Reading a nanobody interface on fast-type myosin-binding protein C

A methionine on the face of a β-sheet marks this site on human fast-type myosin-binding protein C, a protein of skeletal muscle. A second methionine and an isoleucine lie beside it, and polar residues and glycine-containing loops surround the patch. All structures and outcomes here are computed, so a prediction rather than a laboratory measurement decides how each mutant fares.

Target sequence: GSSGSSGPVLIVTPLEDQQVFVGDRVEMAVEVSEEGAQVMWMKNGVELTREDSFKARYRFKKDGKRHILIFSDVVQEDRGRYQVITNGGQCEAELIVEEKQ

Starting nanobody: QVQLQESGGGLVQAGGSLRLSCAASGSLSSIRVDGWYRQAPGKEREFVATIASSGSTNYADSVKGRFTISRDNAKNTVYLQMNSLKPEDTAVYYCAVFLFDPSGSALLNSYWGQGTQVTVSS

The predicted pose of the binder on its target:
């Protein structure tokens, strides 16, 4: 079999803006062109990594070509602009978090 | 160690143009994405533009059609040509480099410049 792909990892289905309420479960999902790829997630220009595990309010899920950032119980501090970066592209979306009535 | 240095910022009148440069020094692989971000006073940093290893470009909606990102691989320098500048473009502009592993699928490291001020007056 052939070894590895040499092509860029492209964004096939980009993130979408979401408007949610405090306490909601939120999933932000992207689909990329290559199975097995890893992507970098950023919030407001700051990388979301394992280094933030003490404060981790999110989980990453990878399902084939889909990459999902999950908030079980979103708070106001989770609002912001989220970006996914690959070697072939990027996309971003805004998470707007509102108080419930 | 990789260092990034922005230049070309300054004060310009609305409708004017500036060209920002980002020179990289140190060891860099060719598998990378170069980008520009900006941060206005009291706001979060926001994406402006990226250019991938393939040369593919992406722009924030607010700058599309006015700004152009390019890269000179021989000089290890990335440029942001900013035309038709507006007061709302006033910000500190940061360049960034995202380095990927040989397969191109995982980020190895990211580097950021110190920023250059762009001020657009009416």
């Amino acid at each position: 079999g052939s070894s590895g792909s040499s092509g860029p990892v492209l964004i096939v289905t980009p993130l979408e803006d979401q408007q949610v309420f405090v306490g909601d479960r939120v999933e932000m999902a992207v689909e990329v062109s290559e199975e097995g790829a890893q992507v970098m997630w950023m919030k407001n220009g700051v990388e979301l990594t394992r280094e933030d595990s003490f404060k981790a309010r999110y989980r990453f899920k990878k399902d084939g070509k889909r990459h999902i950032l999950i908030f079980s119980d979103v708070v106001q501090e989770d609002r912001g602009r989220y970006q996914v970066i690959t070697n072939g592209g990027q996309c971003e979306a805004e998470l707007i978090v509102e108080e419930k009535q | 160690q990789v260092q990034l240095q922005e230049s070309g910022g300054g004060l310009v009148q609305a409708g004017g143009s500036l060209r920002l440069s980002c020179a990289a020094s140190g060891s860099l692989s060719s598998i990378r994405v170069d980008g520009w971000y900006r941060q206005a006073p009291g706001k979060e940093r926001e994406f402006v533009a990226t250019i991938a290893s393939s040369g593919s470009t992406n722009y924030a909606d607010s700058v599309k059609g006015r700004f152009t990102i390019s890269r000179d691989n021989a000089k290890n320098t990335v440029y942001l040509q900013m035309n038709s500048l507006k007061p709302e473009d006033t910000a500190v502009y940061y360049c960034a480099v995202f380095l990927f592993d040989p397969s191109g699928s995982a980020l190895l490291n990211s580097y950021w410049g110190q920023g250059t001020q762009v001020t657009v007056s009416s």

Numbering is sequential along each chain and does not follow an antibody scheme. Every swap is in the nanobody, and each mutant is made from, and compared with, the best design so far.

At the start, the nanobody's CDR3 loop lies across the target's Q38, M40 and I85 to N87. CDR1 reaches the target's N87, and CDR2 its G88 and Q90. The framework takes part too: Y37, E44, R45, F47 and W112 between them cover the target's M42, N44, G45, Q83, Q90 and E92.

1. In CDR3, F100 rests against the target's T86 and N87. What happens when F100L replaces its ring with a branched chain? Predicted affinity decreases sharply, and the starting design stays. The mutant cannot be placed on the target with confidence, so there are no new contacts to read. Leucine is hydrophobic too, but it may lack the broad, flat surface that settles against this edge of the site.

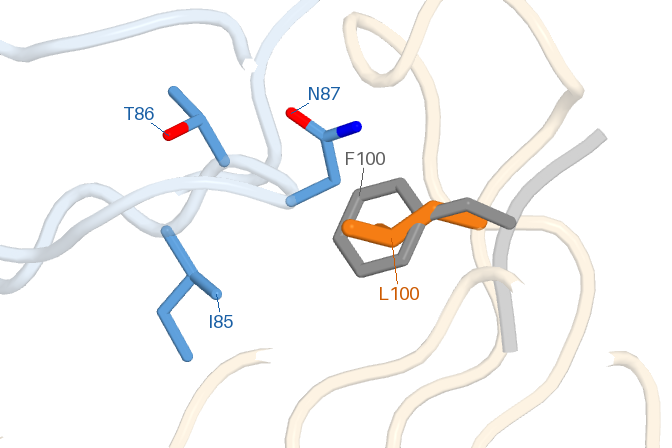
F100L, laid onto the earlier design's pose near the target's I85, T86 and N87, with the old side chain gray, the new one orange and target residues blue. The close-ups each come from a single predicted structure, whose polar contacts are dashed; the text goes by what most predictions agree on, which may be fewer bonds.

2. A106, also in CDR3, leans on the target's Q38. How does A106P fare? Predicted affinity increases, and the proline is carried forward. It lies along the target's Q38, V39 and M40, a longer stretch than alanine covers. Nearby, the nanobody's S105 trades its backbone-to-backbone hydrogen bond with Q38 for packing against that residue, and L107 leaves M40. Proline adds nonpolar surface and restricts the backbone, which together probably outweigh those losses.

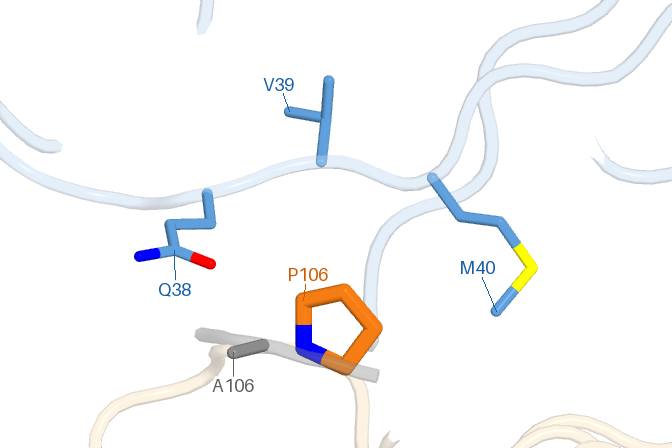
A106P beside the target's Q38, V39 and M40.

3. S56 in CDR2 has no lasting contact with the target, and L108 in CDR3 only grazes the target's E47. What do S56T and L108P do together? The pair increases predicted affinity, and both swaps join the best design so far. T56 just brushes the target's G88, while P108 stays at the fringe of E47. Such faint contacts do not explain the gain. A stiffer CDR3 is one possibility, but neither swap is tested alone, so neither can take the credit.

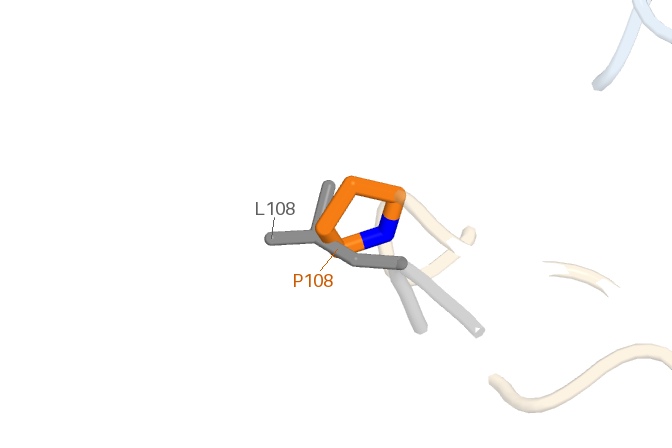
L108P, with no target residue close enough to be drawn.

4. F98 in CDR3 sits on the target's hydrophobic patch of M40, M42 and I85. What is the effect of adding a hydroxyl with F98Y? The result is a large decrease in predicted affinity, and phenylalanine stays. Y98 covers the same patch, but the nanobody's V33 comes away from the target's N87, and its W112 from M42. The hydroxyl gains no hydrogen bond to the target. It is probably costly to bury, and the extra length may push neighboring parts of the interface apart.

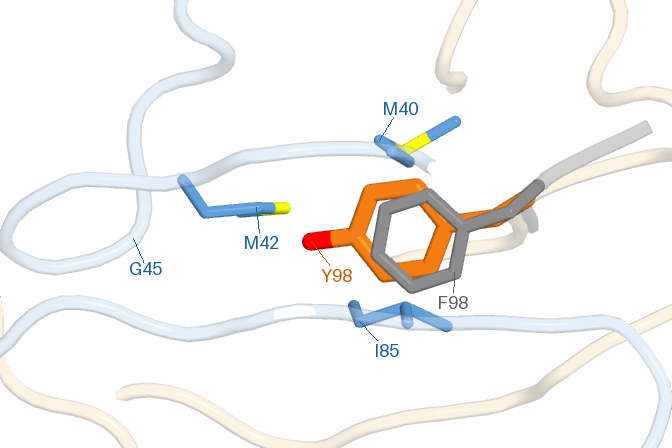
F98Y among the target's M40, M42, G45 and I85.

5. F100 still lies against the target's T86 and N87. How does the design respond to F100I? Predicted affinity decreases steeply, so the swap is dropped. The nanobody shifts on the target, and I100 meets Q38, I85 and T86 but not N87. The nanobody's A52 picks up N87, while its F47 loses the target's E92 and both S105 and P106 stop packing against Q38. The spread of these changes suggests that the phenyl ring helps set the position of the whole binder.

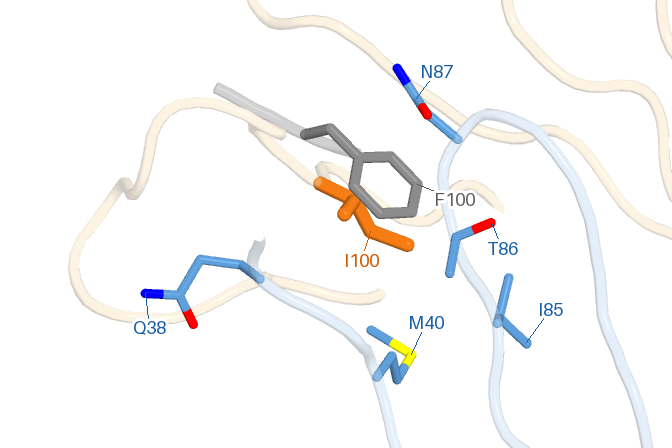
F100I with the target's Q38, M40, I85, T86 and N87.

6. P108 makes only glancing contact with the target's acidic E47. What does a positive charge do here, in P108R? Predicted affinity is essentially unchanged, and the proline remains. R108 brushes the target's E47 and E51 without forming a salt bridge. Opposite charges on an exposed rim often gain little, because water competes for both. Proline itself appears not to be essential at this position.

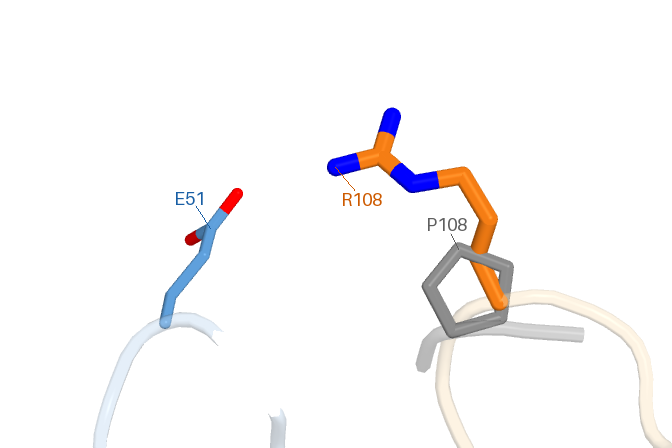
P108R near the target's E51.

7. S105 in CDR3 now packs against the target's Q38 and forms a hydrogen bond to its backbone. What follows from S105L? There is a large decrease in predicted affinity, and serine is kept. L105 still touches Q38, but the hydrogen bond is gone. An exposed stretch of backbone offers polar partners and little shelter for a greasy side chain, which is probably why a small hydroxyl suits it better.

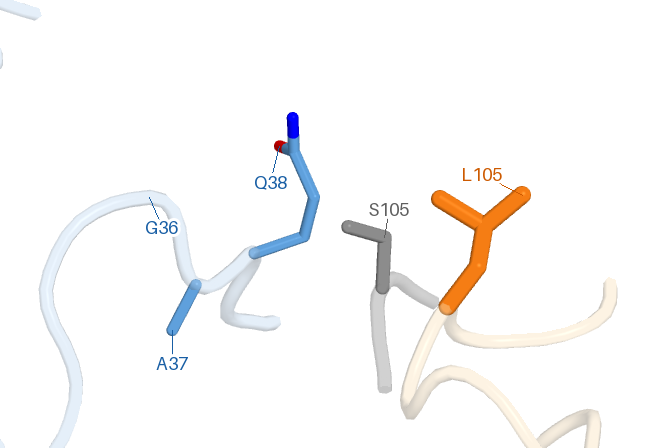
S105L beside the target's G36, A37 and Q38.

8. With S105 bonded to the target's Q38 backbone and P108 at the edge of its E47, how do S105K and P108N fare together? Predicted affinity decreases, and neither swap is kept. K105 lies against Q38 without the hydrogen bond, and N108 has no steady partner on the target. The missing bond is a plausible cause, as it is with leucine. Asparagine could also loosen the loop, and this mutant cannot separate the two effects.

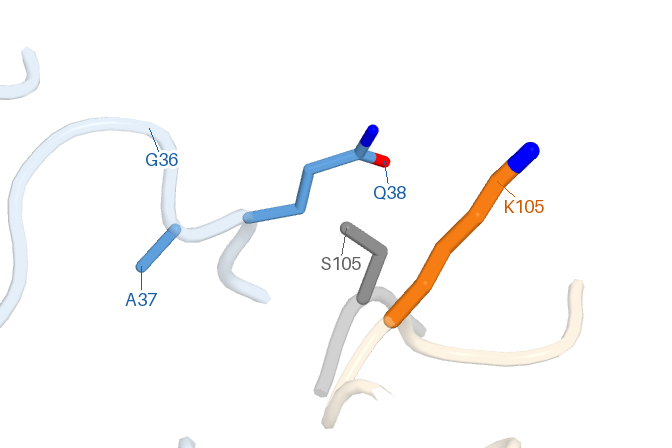
S105K next to the target's G36, A37 and Q38.

9. V33 in CDR1 touches the target's N87. What does the larger side chain of V33Y bring? It brings a severe decrease in predicted affinity, and valine stays. No reliable binding pose emerges, so any explanation is tentative. The likeliest is that a tyrosine ring does not fit in the space valine occupies against the target's N87 loop.

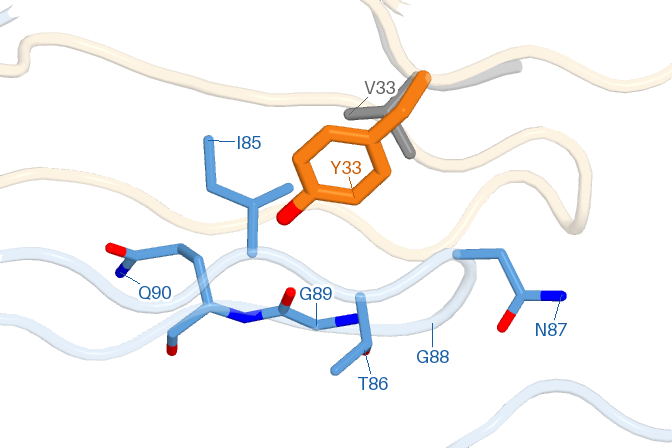
V33Y, laid onto the earlier design's pose beside target residues I85 to Q90.

10. The target's T86 and N87, on which F100 rests, are both polar. What happens with a polar partner, in F100N? Predicted affinity decreases greatly, and the mutant is set aside. N100 touches the target's Q38 and N87 but not T86, and forms no hydrogen bond with them. The nanobody's I31 reaches N87, its P108 reaches M40, and S105 bonds to Q38 through its own backbone. However, S105 no longer packs on Q38, and P106 leaves Q38 and V39. Polar residues also offer surfaces to pack against, and a small amide probably covers these too poorly to hold CDR3 in place.

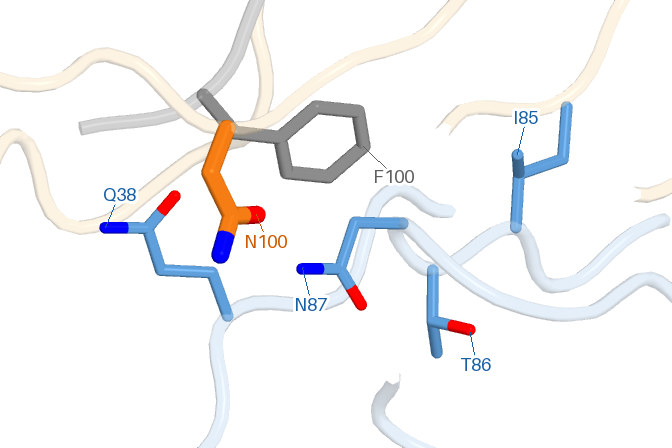
F100N among the target's Q38, I85, T86 and N87.

11. F98 covers the target's M40, M42 and I85, and S105 bonds to the backbone of its Q38. What comes of combining F98W and S105D? A large decrease in predicted affinity follows, and both swaps are discarded. W98 touches the same patch, and D105 keeps both the hydrogen bond and the packing at Q38. The nanobody's I31 gains the target's N87, while its Y37 loses G45. These modest changes do not account for so large a drop. An oversized ring or an ill-placed negative charge could be responsible, and neither is isolated.

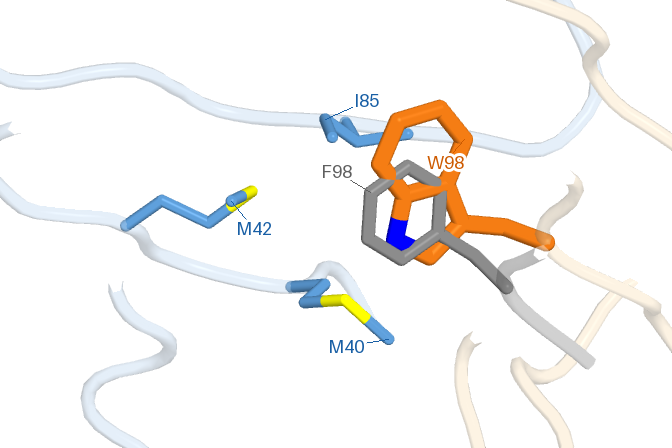
F98W over the target's M40, M42 and I85.

12. F100W keeps an aromatic ring where F100 meets the target's T86 and N87, but enlarges it. How does this mutant compare? Predicted affinity decreases, though less than with isoleucine or asparagine, and phenylalanine remains. W100 packs against the target's Q38, I85 and T86 and bonds to the Q38 backbone, but gives up N87. As with asparagine, the nanobody's S105 exchanges packing on Q38 for a bond through its own backbone, P108 reaches M40, and P106 leaves Q38 and V39. The indole seems to replace part of the phenyl ring's role while displacing useful neighbors.

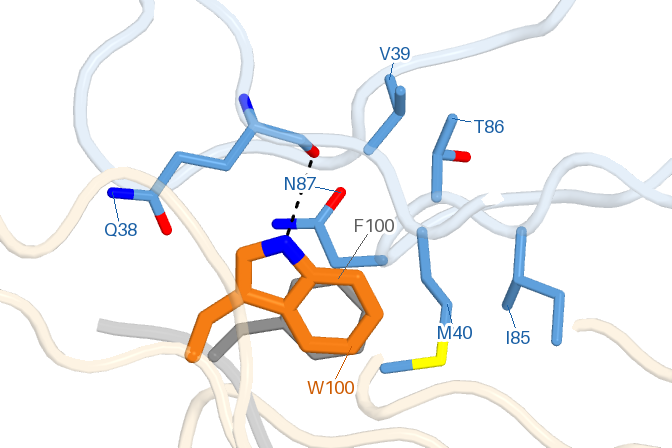
F100W with the target's Q38, V39, M40, I85, T86 and N87.

13. T56 in CDR2 only skims the target's G88. What does T56W do at this edge? This swap decreases predicted affinity, so threonine is retained. W56 reaches a new target residue, L10, with no other change in contacts to explain the loss. A bulky ring at the rim may stay largely exposed or strain CDR2, at a cost that the added contact does not repay.

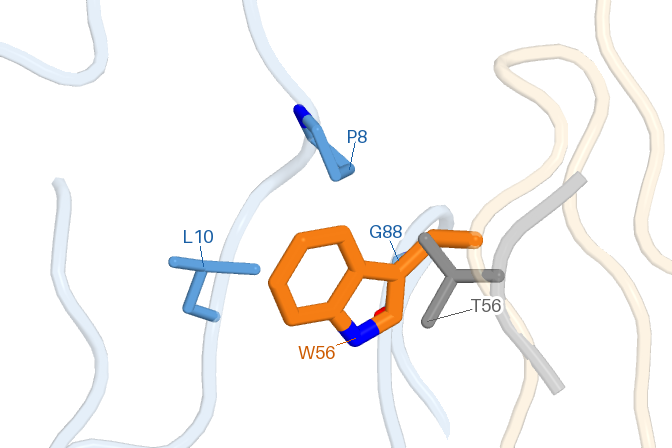
T56W near the target's P8, L10 and G88.

14. N58 in CDR2 lies against the target's Q90. What is the effect of shortening it with N58S? Predicted affinity increases, and this mutant becomes the best design so far. S58 keeps the packing and adds a hydrogen bond to Q90. In the framework, the nanobody's R45 also gains a hydrogen bond to the backbone of the target's G45. The shorter side chain probably puts its polar group at a better distance and lets the two surfaces settle together.

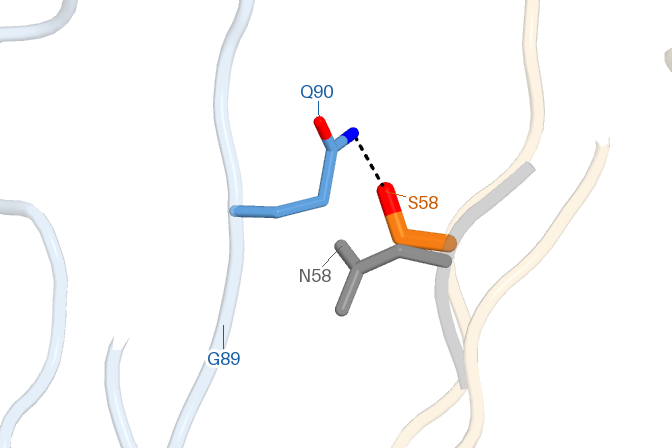
N58S beside the target's G89 and Q90.

15. T50, another CDR2 residue, makes only slight contact with the target's Q90. How does the longer, charged side chain of T50E fare? Predicted affinity decreases, and threonine stays. E50 packs against Q90 and forms a hydrogen bond to its backbone, while the nanobody's Y37 loses the target's G45. Partly burying a carboxylate strips it of water, and the new bond probably does not make up for that.

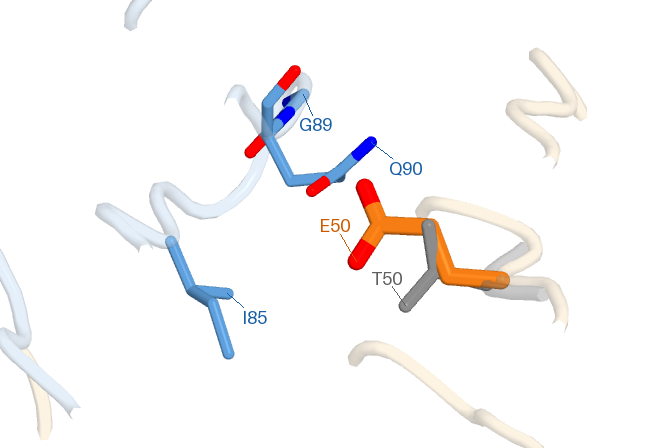
T50E near the target's I85, G89 and Q90.

16. F100 now touches the target's I85 as well as T86 and N87. What does F100L do in a design that carries S56T, N58S, A106P and L108P? Predicted affinity decreases, less drastically than in the first mutant, and the swap is not kept. This time there is a pose, though a shifted one. L100 meets the target's M40, I85, T86 and N87, and the nanobody's S54 reaches P8. Meanwhile R45 and S105 lose their hydrogen bonds to the target's backbone at G45 and Q38, and P106 leaves Q38. The accumulated swaps may cushion the change, but leucine still appears unable to hold the same arrangement as phenylalanine.

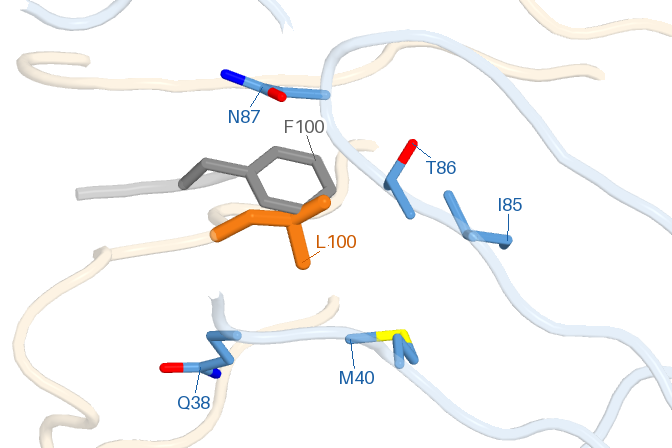
F100L among the target's Q38, M40, I85, T86 and N87.

The best design overall is mutant 14, which carries S56T, N58S, A106P and L108P. Its predicted affinity is far higher than that of the starting nanobody, and its interface is modelled with confidence.

Final nanobody: QVQLQESGGGLVQAGGSLRLSCAASGSLSSIRVDGWYRQAPGKEREFVATIASSGTTSYADSVKGRFTISRDNAKNTVYLQMNSLKPEDTAVYYCAVFLFDPSGSPLPNSYWGQGTQVTVSS

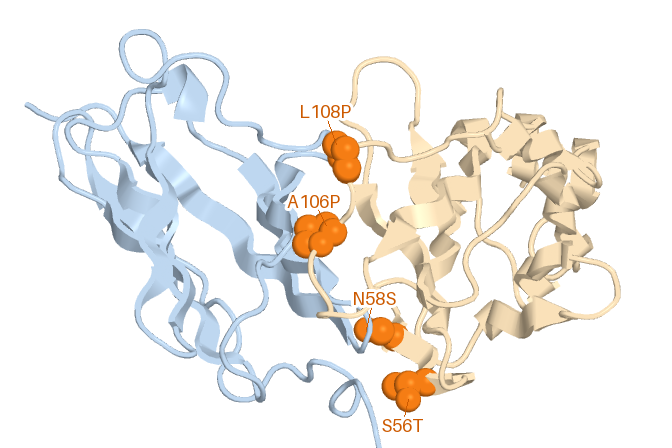
The whole final complex, with the target pale blue, the nanobody pale orange and the side chains that differ from the start shown as orange spheres.

For this target, the predictions favor two phenylalanines in CDR3: F98 on the target's M40, M42 and I85, and F100 against its I85, T86 and N87. Along the target's Q38 to M40, they favor a small serine at binder position 105, bonded to the backbone, followed by proline at 106. A compact valine at binder position 33 suits the target's N87, and a short hydroxyl at 58 suits its Q90. The framework residues Y37, E44, R45, F47 and W112 complete the modelled interface, although no mutant tests them. Position 108 accepts either proline or arginine.

The predictions argue against tyrosine at binder position 98, against smaller, polar or larger replacements at 100, and against leucine at 105. They also disfavor large rings at 33 and 56 and glutamate at 50. Above all, they favor side chains that fit without disturbing their neighbors, since a new contact or hydrogen bond often accompanies lower predicted affinity when contacts elsewhere give way.